The target was the N-terminal domain of a DnaB-like DNA helicase from Paraburkholderia; helicases of the DnaB family unwind double-stranded DNA during bacterial replication. The binder was a minibinder of 87 residues. Its poses were generated by a model, and the effect of each mutation on binding was predicted by scoring those modelled interfaces, so nothing here was measured in a laboratory.

Target sequence: MIRFEDDARTRGEQLVLRSILLGYPLAQFDWRSLRAKDFAHDLHGRIFQHACELLNAHVAPDPAAMLASIRNEDCGCGMRDIAEYLAWLVGSDPYFSKDRIEALAAFLDALCNQREAEVQTEAKRRGK

Starting binder sequence: SEYSFLLKFPKNPEDVDIALAYIAHLLFKYVKEGKMTEEEAIKKLKEWKEILIKKANEYSPDYDYDYEDPEDLIESAKENFKELKEF

This is the structural model for those sequences.
Amino acid sequence: MIRFEDDARTRGEQLVLRSILLGYPLAQFDWRSLRAKDFAHDLHGRIFQHACELLNAHVAPDPAAMLASIRNEDCGCGMRDIAEYLAWLVGSDPYFSKDRIEALAAFLDALCNQREAEVQTEAKRRGK
Amino acid sequence: SEYSFLLKFPKNPEDVDIALAYIAHLLFKYVKEGKMTEEEAIKKLKEWKEILIKKANEYSPDYDYDYEDPEDLIESAKENFKELKEF
């Protein structure tokens, strides 16, 4: 079974992926500016990339479509482990509690702040 | 059915085991929540095993393949959930 450390970054990444897989509540957030490389965990970035490719092809990124898409890529772990991880991310309850929505918002705010700092550092280096 | 989207996934016997592992983890979540017994989860997984095998054999027949046992899949999910946090 795929396992990560329990920290705020990991949890935020998991919440983003869960939201995409369930189709809720990402409409409230500007998540479409995220890139696979913005994820600290390589596997999370790869799951995100496949979900975005499916969405760009107008296919719902449900677990079947995700598994079929990921099968064509060497993710460094077995397809059974990925299937079990997706089941855990989705769970049996599509509900997002207030705590989970707040955690997602905090994660996206942290990414926005990180991106602004990167842009300012690059602008100073270039003389902007 | 809740798992009918998986009918379009399996193209070979390994895909059936992958899909069953997915379903077993979702079913065991219901067991943990008290919405289903382990016996009921195993029974439902046996039903899905028959369905998914038929689907996979439409694409790549392999009547000798030794598929995972539903009882073992549910036990594996139980072991995995001992160390996983709730979402």

The site on the target was built mostly from helices. One stretch offered P63, A64, L67 and A68, a largely apolar strip ending near R71. Another ran from M79 to G91 and mixed apolar residues (A83, L86, A87, W88) with charged ones (R80, E84). R11, Q14, L15 and R18 formed a further helical patch, and the chain's start, M1 to R3 with D6, lay along one edge. The starting binder met this surface with F5, L6 and F9 on its first helix, a row from D15 to E33 on its second, and N80 to F87 at its C-terminal end. In the model, F87 reached R11, Q14, L15, R18, W88 and L89, while D15 and K85 formed salt bridges with the target's R71 and D6.

The first round tested H to M at position 25, in the middle of the binder's second helix. H25 had rested against the target's E84. The mutant scored above the starting design and became the parent sequence. M25 kept the contact with E84 and added A87 and W88. The likely reason is that methionine's long, apolar side chain suited those two residues better than a polar imidazole did.

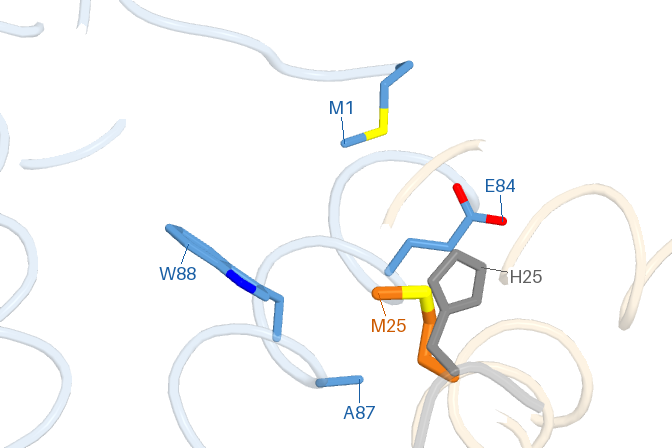
H25M on the binder, with the old side chain in gray, the new one in orange and the target's M1, E84, A87 and W88 in blue. Here and below, any dashes link polar atoms that lie close in one sampled model; the text follows the consensus of the predictions, so the two can differ.

The second round returned to the same place with M to Y at position 25, where M25 now touched the target's E84, A87 and W88. This variant scored far below the parent sequence, so M25 stayed. Y25 still met A87 and W88, but it exchanged E84 for M1. Tyrosine's rigid, bulkier ring may have been harder to fit here than methionine's flexible chain, though the contacts alone do not account for so large a drop.

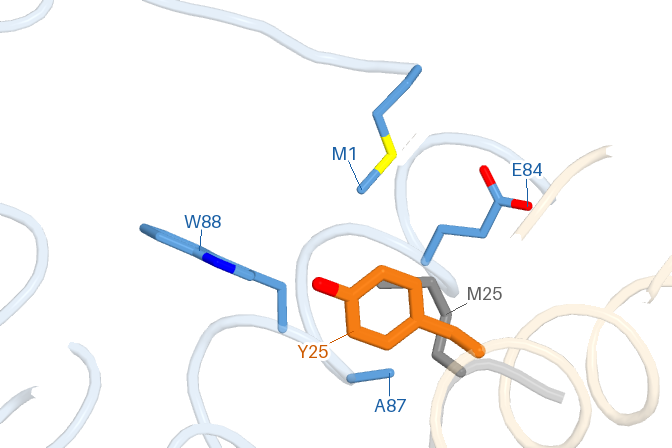
M25Y on the binder, shown with the target's M1, E84, A87 and W88.

Next came L to I at position 6, on the first helix, where L6 had lain against P63 and A64 of the target. The result scored below the parent sequence, and the mutation was dropped. I6 made only faint contact with A64 and L67. Both side chains are apolar and equal in size, so the difference probably lay in isoleucine's shape, which is branched closer to the backbone.

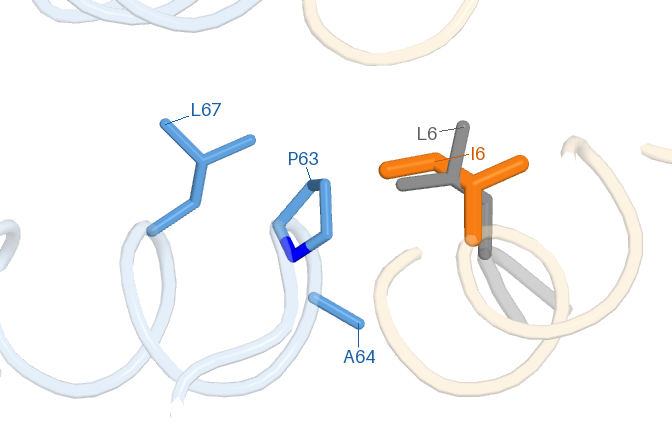
L6I on the binder, shown with the target's P63, A64 and L67.

The fourth round changed F to I at position 9, one helical turn further along. F9 had covered A64, L67 and A68 on the target. With isoleucine there, the design scored far below the parent sequence and was set aside. I9 held on to A64 alone, and the neighboring I18 lost its contact with L67. A smaller side chain without a ring probably could not cover the same apolar strip.

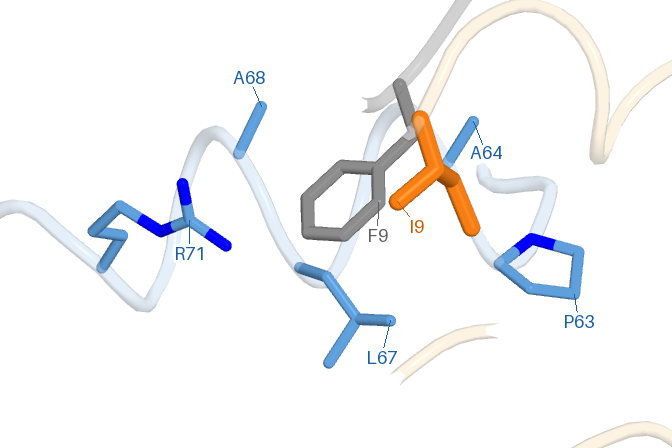
F9I on the binder, shown with the target's P63, A64, L67, A68 and R71.

In the fifth round the mutation was A to S at position 21, on the second helix, where A21 sat against the target's R80 and E84. It scored level with the parent sequence, which was retained. S21 stayed against E84 and formed a hydrogen bond with R80. Serine is nearly as small as alanine, which may be why it was tolerated, but the added hydrogen bond brought no predicted gain.

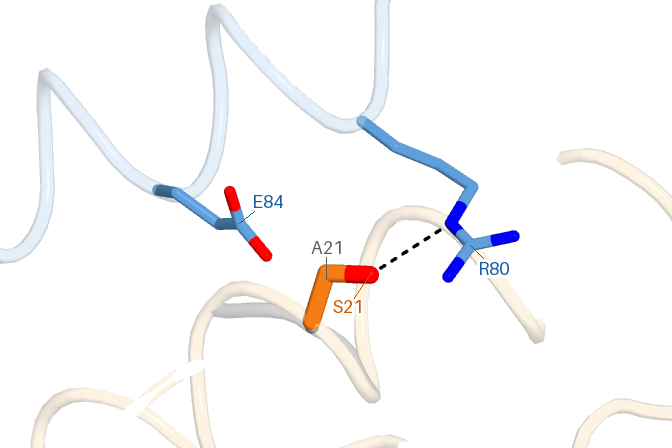
A21S on the binder, shown with the target's R80 and E84.

The sixth round took E to Y at position 83, near the end of the binder's last helix. In the starting model E83 had paired with the target's R3, but in the current parent it only brushed M1 and R3. The mutant scored above the parent sequence and replaced it. Y83 settled firmly against both M1 and R3. A plausible reason is that the aromatic ring gave M1 an apolar surface that a charged carboxylate could not.

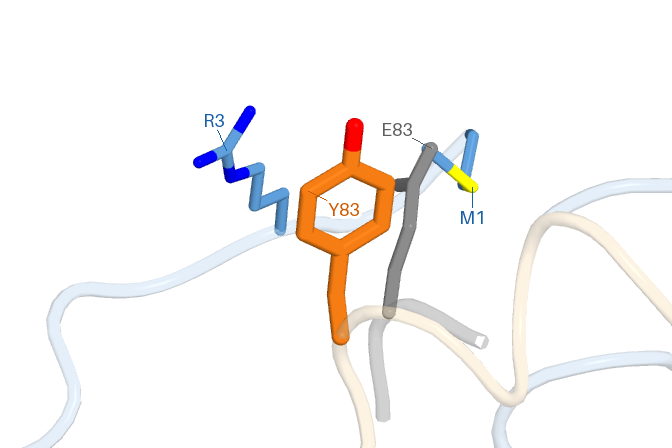
E83Y on the binder, shown with the target's M1 and R3.

S to R at position 76 followed, earlier on the same helix, where S76 had made a hydrogen bond to the target's E84. The change scored about even with the parent sequence and was not kept. R76 formed salt bridges with D81 and E84, yet it also lay close to R80, which carries the same charge. The attraction and the repulsion may roughly have cancelled.

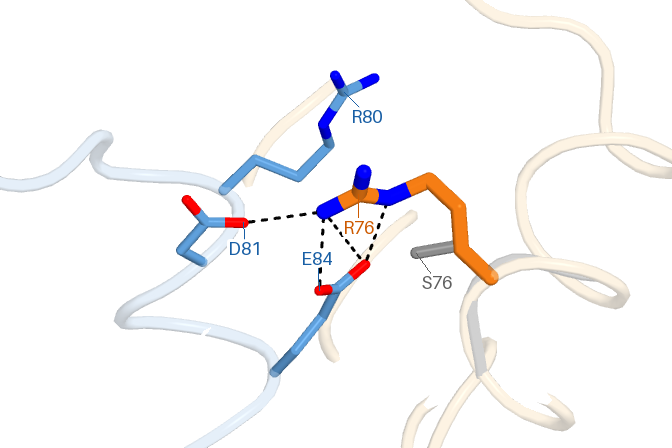
S76R on the binder, shown with the target's R80, D81 and E84.

The mutation in the eighth round was E to M at position 14, near the start of the second helix. E14 had no lasting contact with the target. The variant nonetheless scored far below the parent sequence, which stood unchanged. The model gave no dependable placement for the mutant, so there were no new contacts to read, and the old ones do not explain the loss.

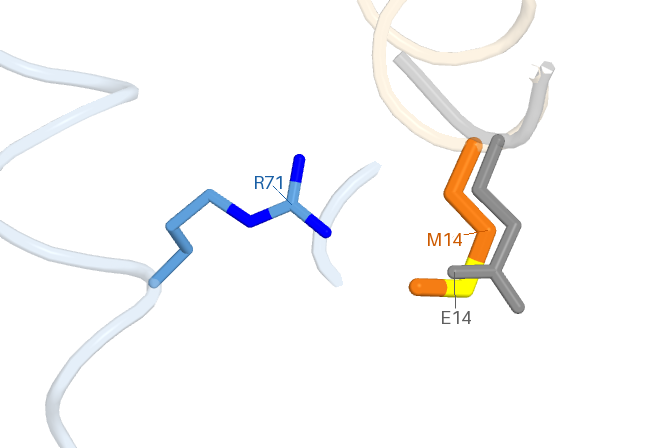
E14M on the binder, laid onto the earlier design's pose, with the target's R71.

Attention then moved to the C-terminal loop, with L to Y at position 84. L84 had lain against Y85 and W88 of the target. The outcome was no real change from the parent sequence, and leucine remained. Y84 kept both contacts, touched I2 and made a hydrogen bond to its backbone, while the binder's E79 and F81 lost their contacts with M1 and W88. Those losses may have offset the gains.

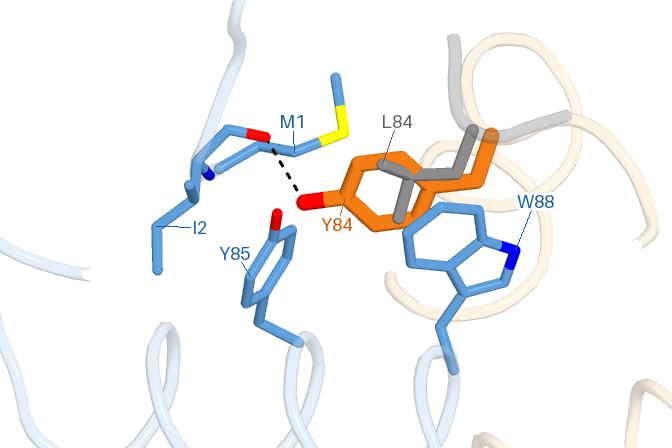
L84Y on the binder, shown with the target's M1, I2, Y85 and W88.

Y to E at position 22 was the tenth round's mutation. Y22, on the second helix, had been surrounded by the target's P63, A83, L86 and A87. The mutant scored far below the parent sequence and was rejected. No trustworthy pose came back for it. The probable reason is that a negative charge had been placed among apolar side chains that offered it no partner.

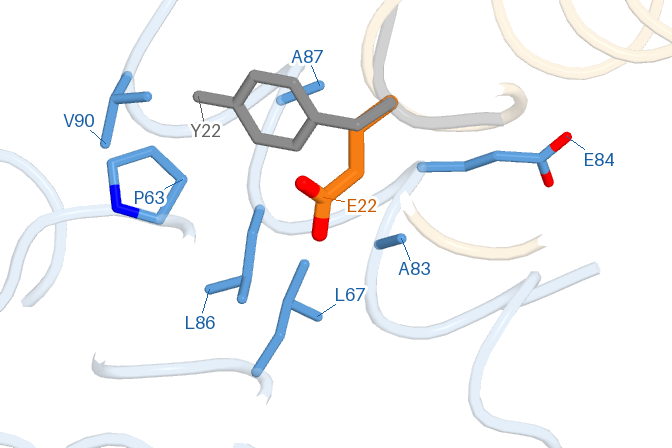
Y22E on the binder, laid onto the earlier design's pose, with the target's P63, L67, A83, E84, L86, A87 and V90.

The following round revisited the first helix with L to Y at position 6. In the current parent, L6 made only light contact with A64. Tyrosine scored below the parent sequence, and L6 was kept. Y6 had no lasting contact with the target; F5 picked up A64, but F9 lost A68. The larger, more polar side chain seems to have found no place against this small apolar patch.

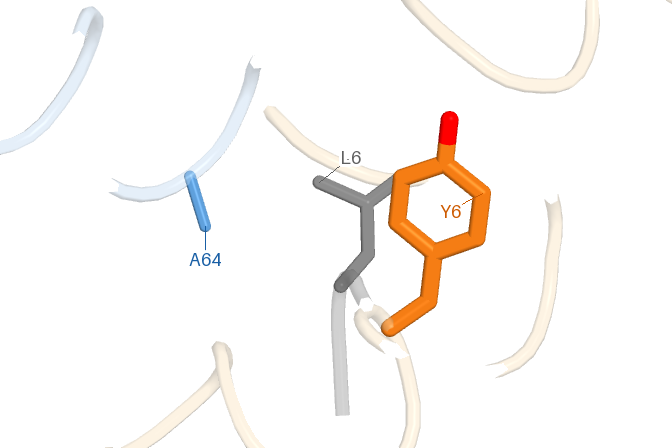
L6Y on the binder, shown with the target's A64.

I to G at position 18 removed a whole side chain from the second helix, one that had touched L67 and M79 of the target. Even so, the design scored about level with the parent sequence, which was carried on unaltered. G18 was left with slight contact to M79 and A83. Meanwhile F9 reached M79 and made a backbone hydrogen bond to R71, and D15 also lay against R71. These neighboring contacts may have made up for the missing side chain.

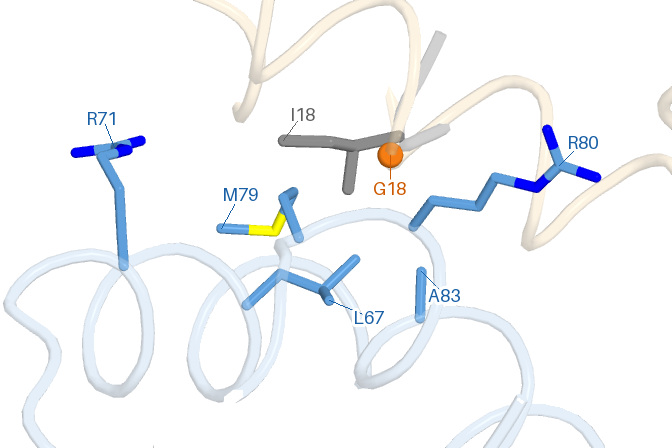
I18G on the binder, shown with the target's L67, R71, M79, R80 and A83.

The thirteenth round put D in place of A at position 21, where A21 now touched only R80 of the target. The variant scored far below the parent sequence and went no further. The model could not place it with confidence. R80 might have been expected to welcome a negative charge, but E84 was also close by, and repulsion from it may have contributed.

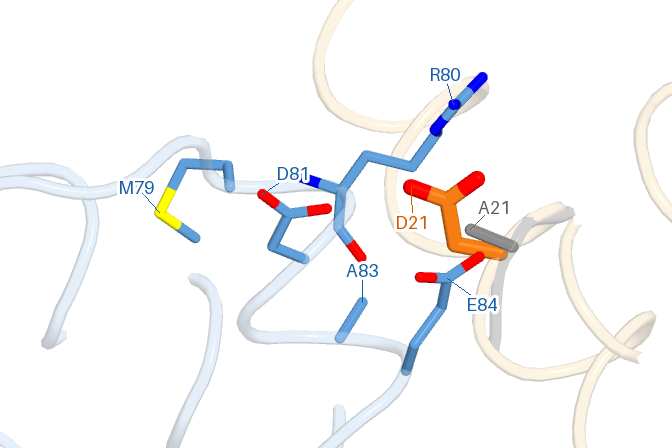
A21D on the binder, laid onto the earlier design's pose, with the target's M79, R80, D81, A83 and E84.

L to F at position 84 came next, again starting from a leucine set against Y85 and W88. It matched the parent sequence without surpassing it, so L84 stayed. F84 touched the same two residues, while F81 lost its contact with W88. One apolar side chain had replaced another, which fits the absence of any clear change.

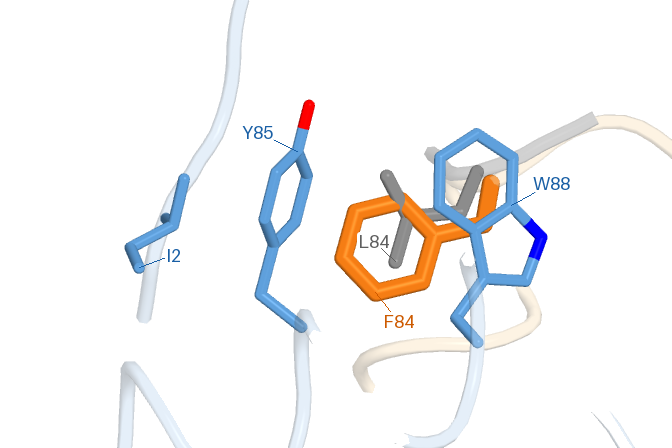
L84F on the binder, shown with the target's I2, Y85 and W88.

Position 21 was then changed from A to F, with A21 still resting on the target's R80. The mutant scored far below the parent sequence and was discarded. It too lacked a reliable pose. Here the likely problem was size, since a phenylalanine is much larger than the alanine it replaced.

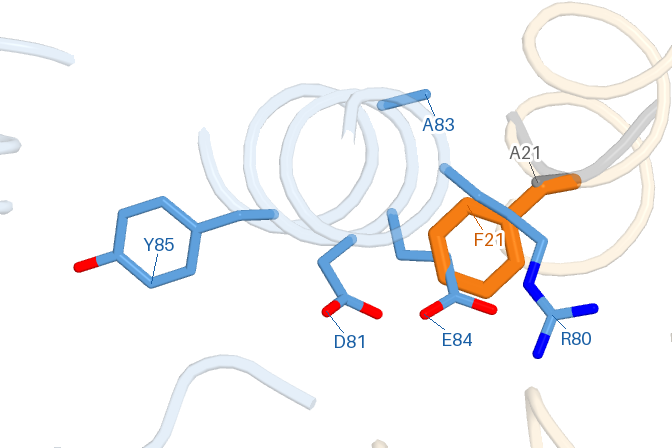
A21F on the binder, laid onto the earlier design's pose, with the target's R80, D81, A83, E84 and Y85.

The sixteenth round tested E to R at position 79, on the last helix, where E79 had touched the target's M1. It scored about the same as the parent sequence and was not adopted. R79 made only passing contact with M1. Reversing the charge mattered little, perhaps because M1's side chain is uncharged.

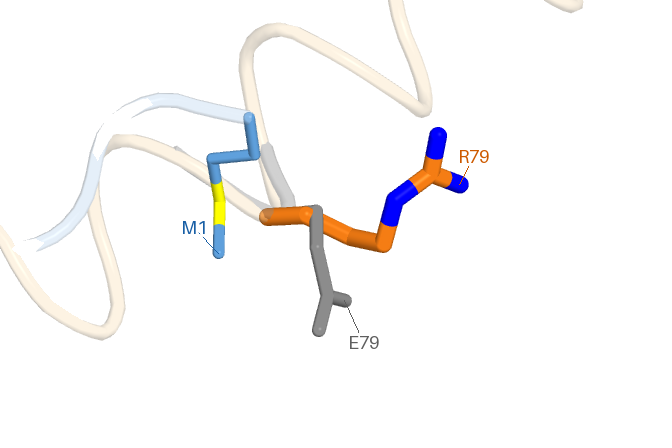
E79R on the binder, shown with the target's M1.

The best design was therefore the starting sequence with two mutations, H25M and E83Y. It was predicted to bind far better than the start, and each mutation had scored above its own parent when added.

Final binder sequence: SEYSFLLKFPKNPEDVDIALAYIAMLLFKYVKEGKMTEEEAIKKLKEWKEILIKKANEYSPDYDYDYEDPEDLIESAKENFKYLKEF

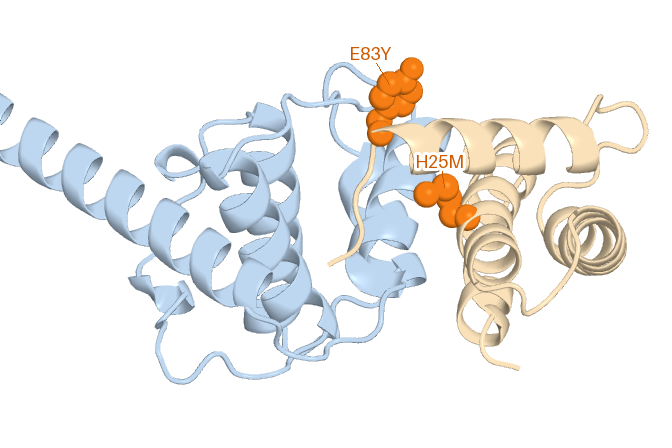
The whole final complex, with the target in pale blue, the binder in pale orange and the side chains that differ from the start as orange spheres.

For this target, the predictions favored a binder that covered the apolar helical surface with well-matched side chains. Position 9 needed a large aromatic to span A64, L67 and A68. Position 22 kept its tyrosine among P63, A83, L86 and A87, and a negative charge there was heavily penalized. Position 25 favored methionine, flexible and apolar, over both histidine and tyrosine. Position 6 preferred leucine to isoleucine or tyrosine, and position 83 preferred tyrosine, against M1 and R3, to glutamate.

Position 21 called for something small and uncharged: alanine and serine scored alike, while aspartate and phenylalanine both failed badly in the model. Other positions were forgiving. Leucine, tyrosine and phenylalanine were equivalent at 84, and the single changes tried at 18, 76 and 79 made little difference. E14 was best left alone, although its contacts did not show why. F87's broad contacts, the K85 pairing with D6 and the D15 pairing with R71 also persisted in the final model; none was tested by mutation, so keeping them is a cautious choice, not a demonstrated need. Above all, the predictions advised against placing negative charge at 21 or 22, against bulk at 21, and against counting on an extra hydrogen bond or salt bridge to improve binding by itself.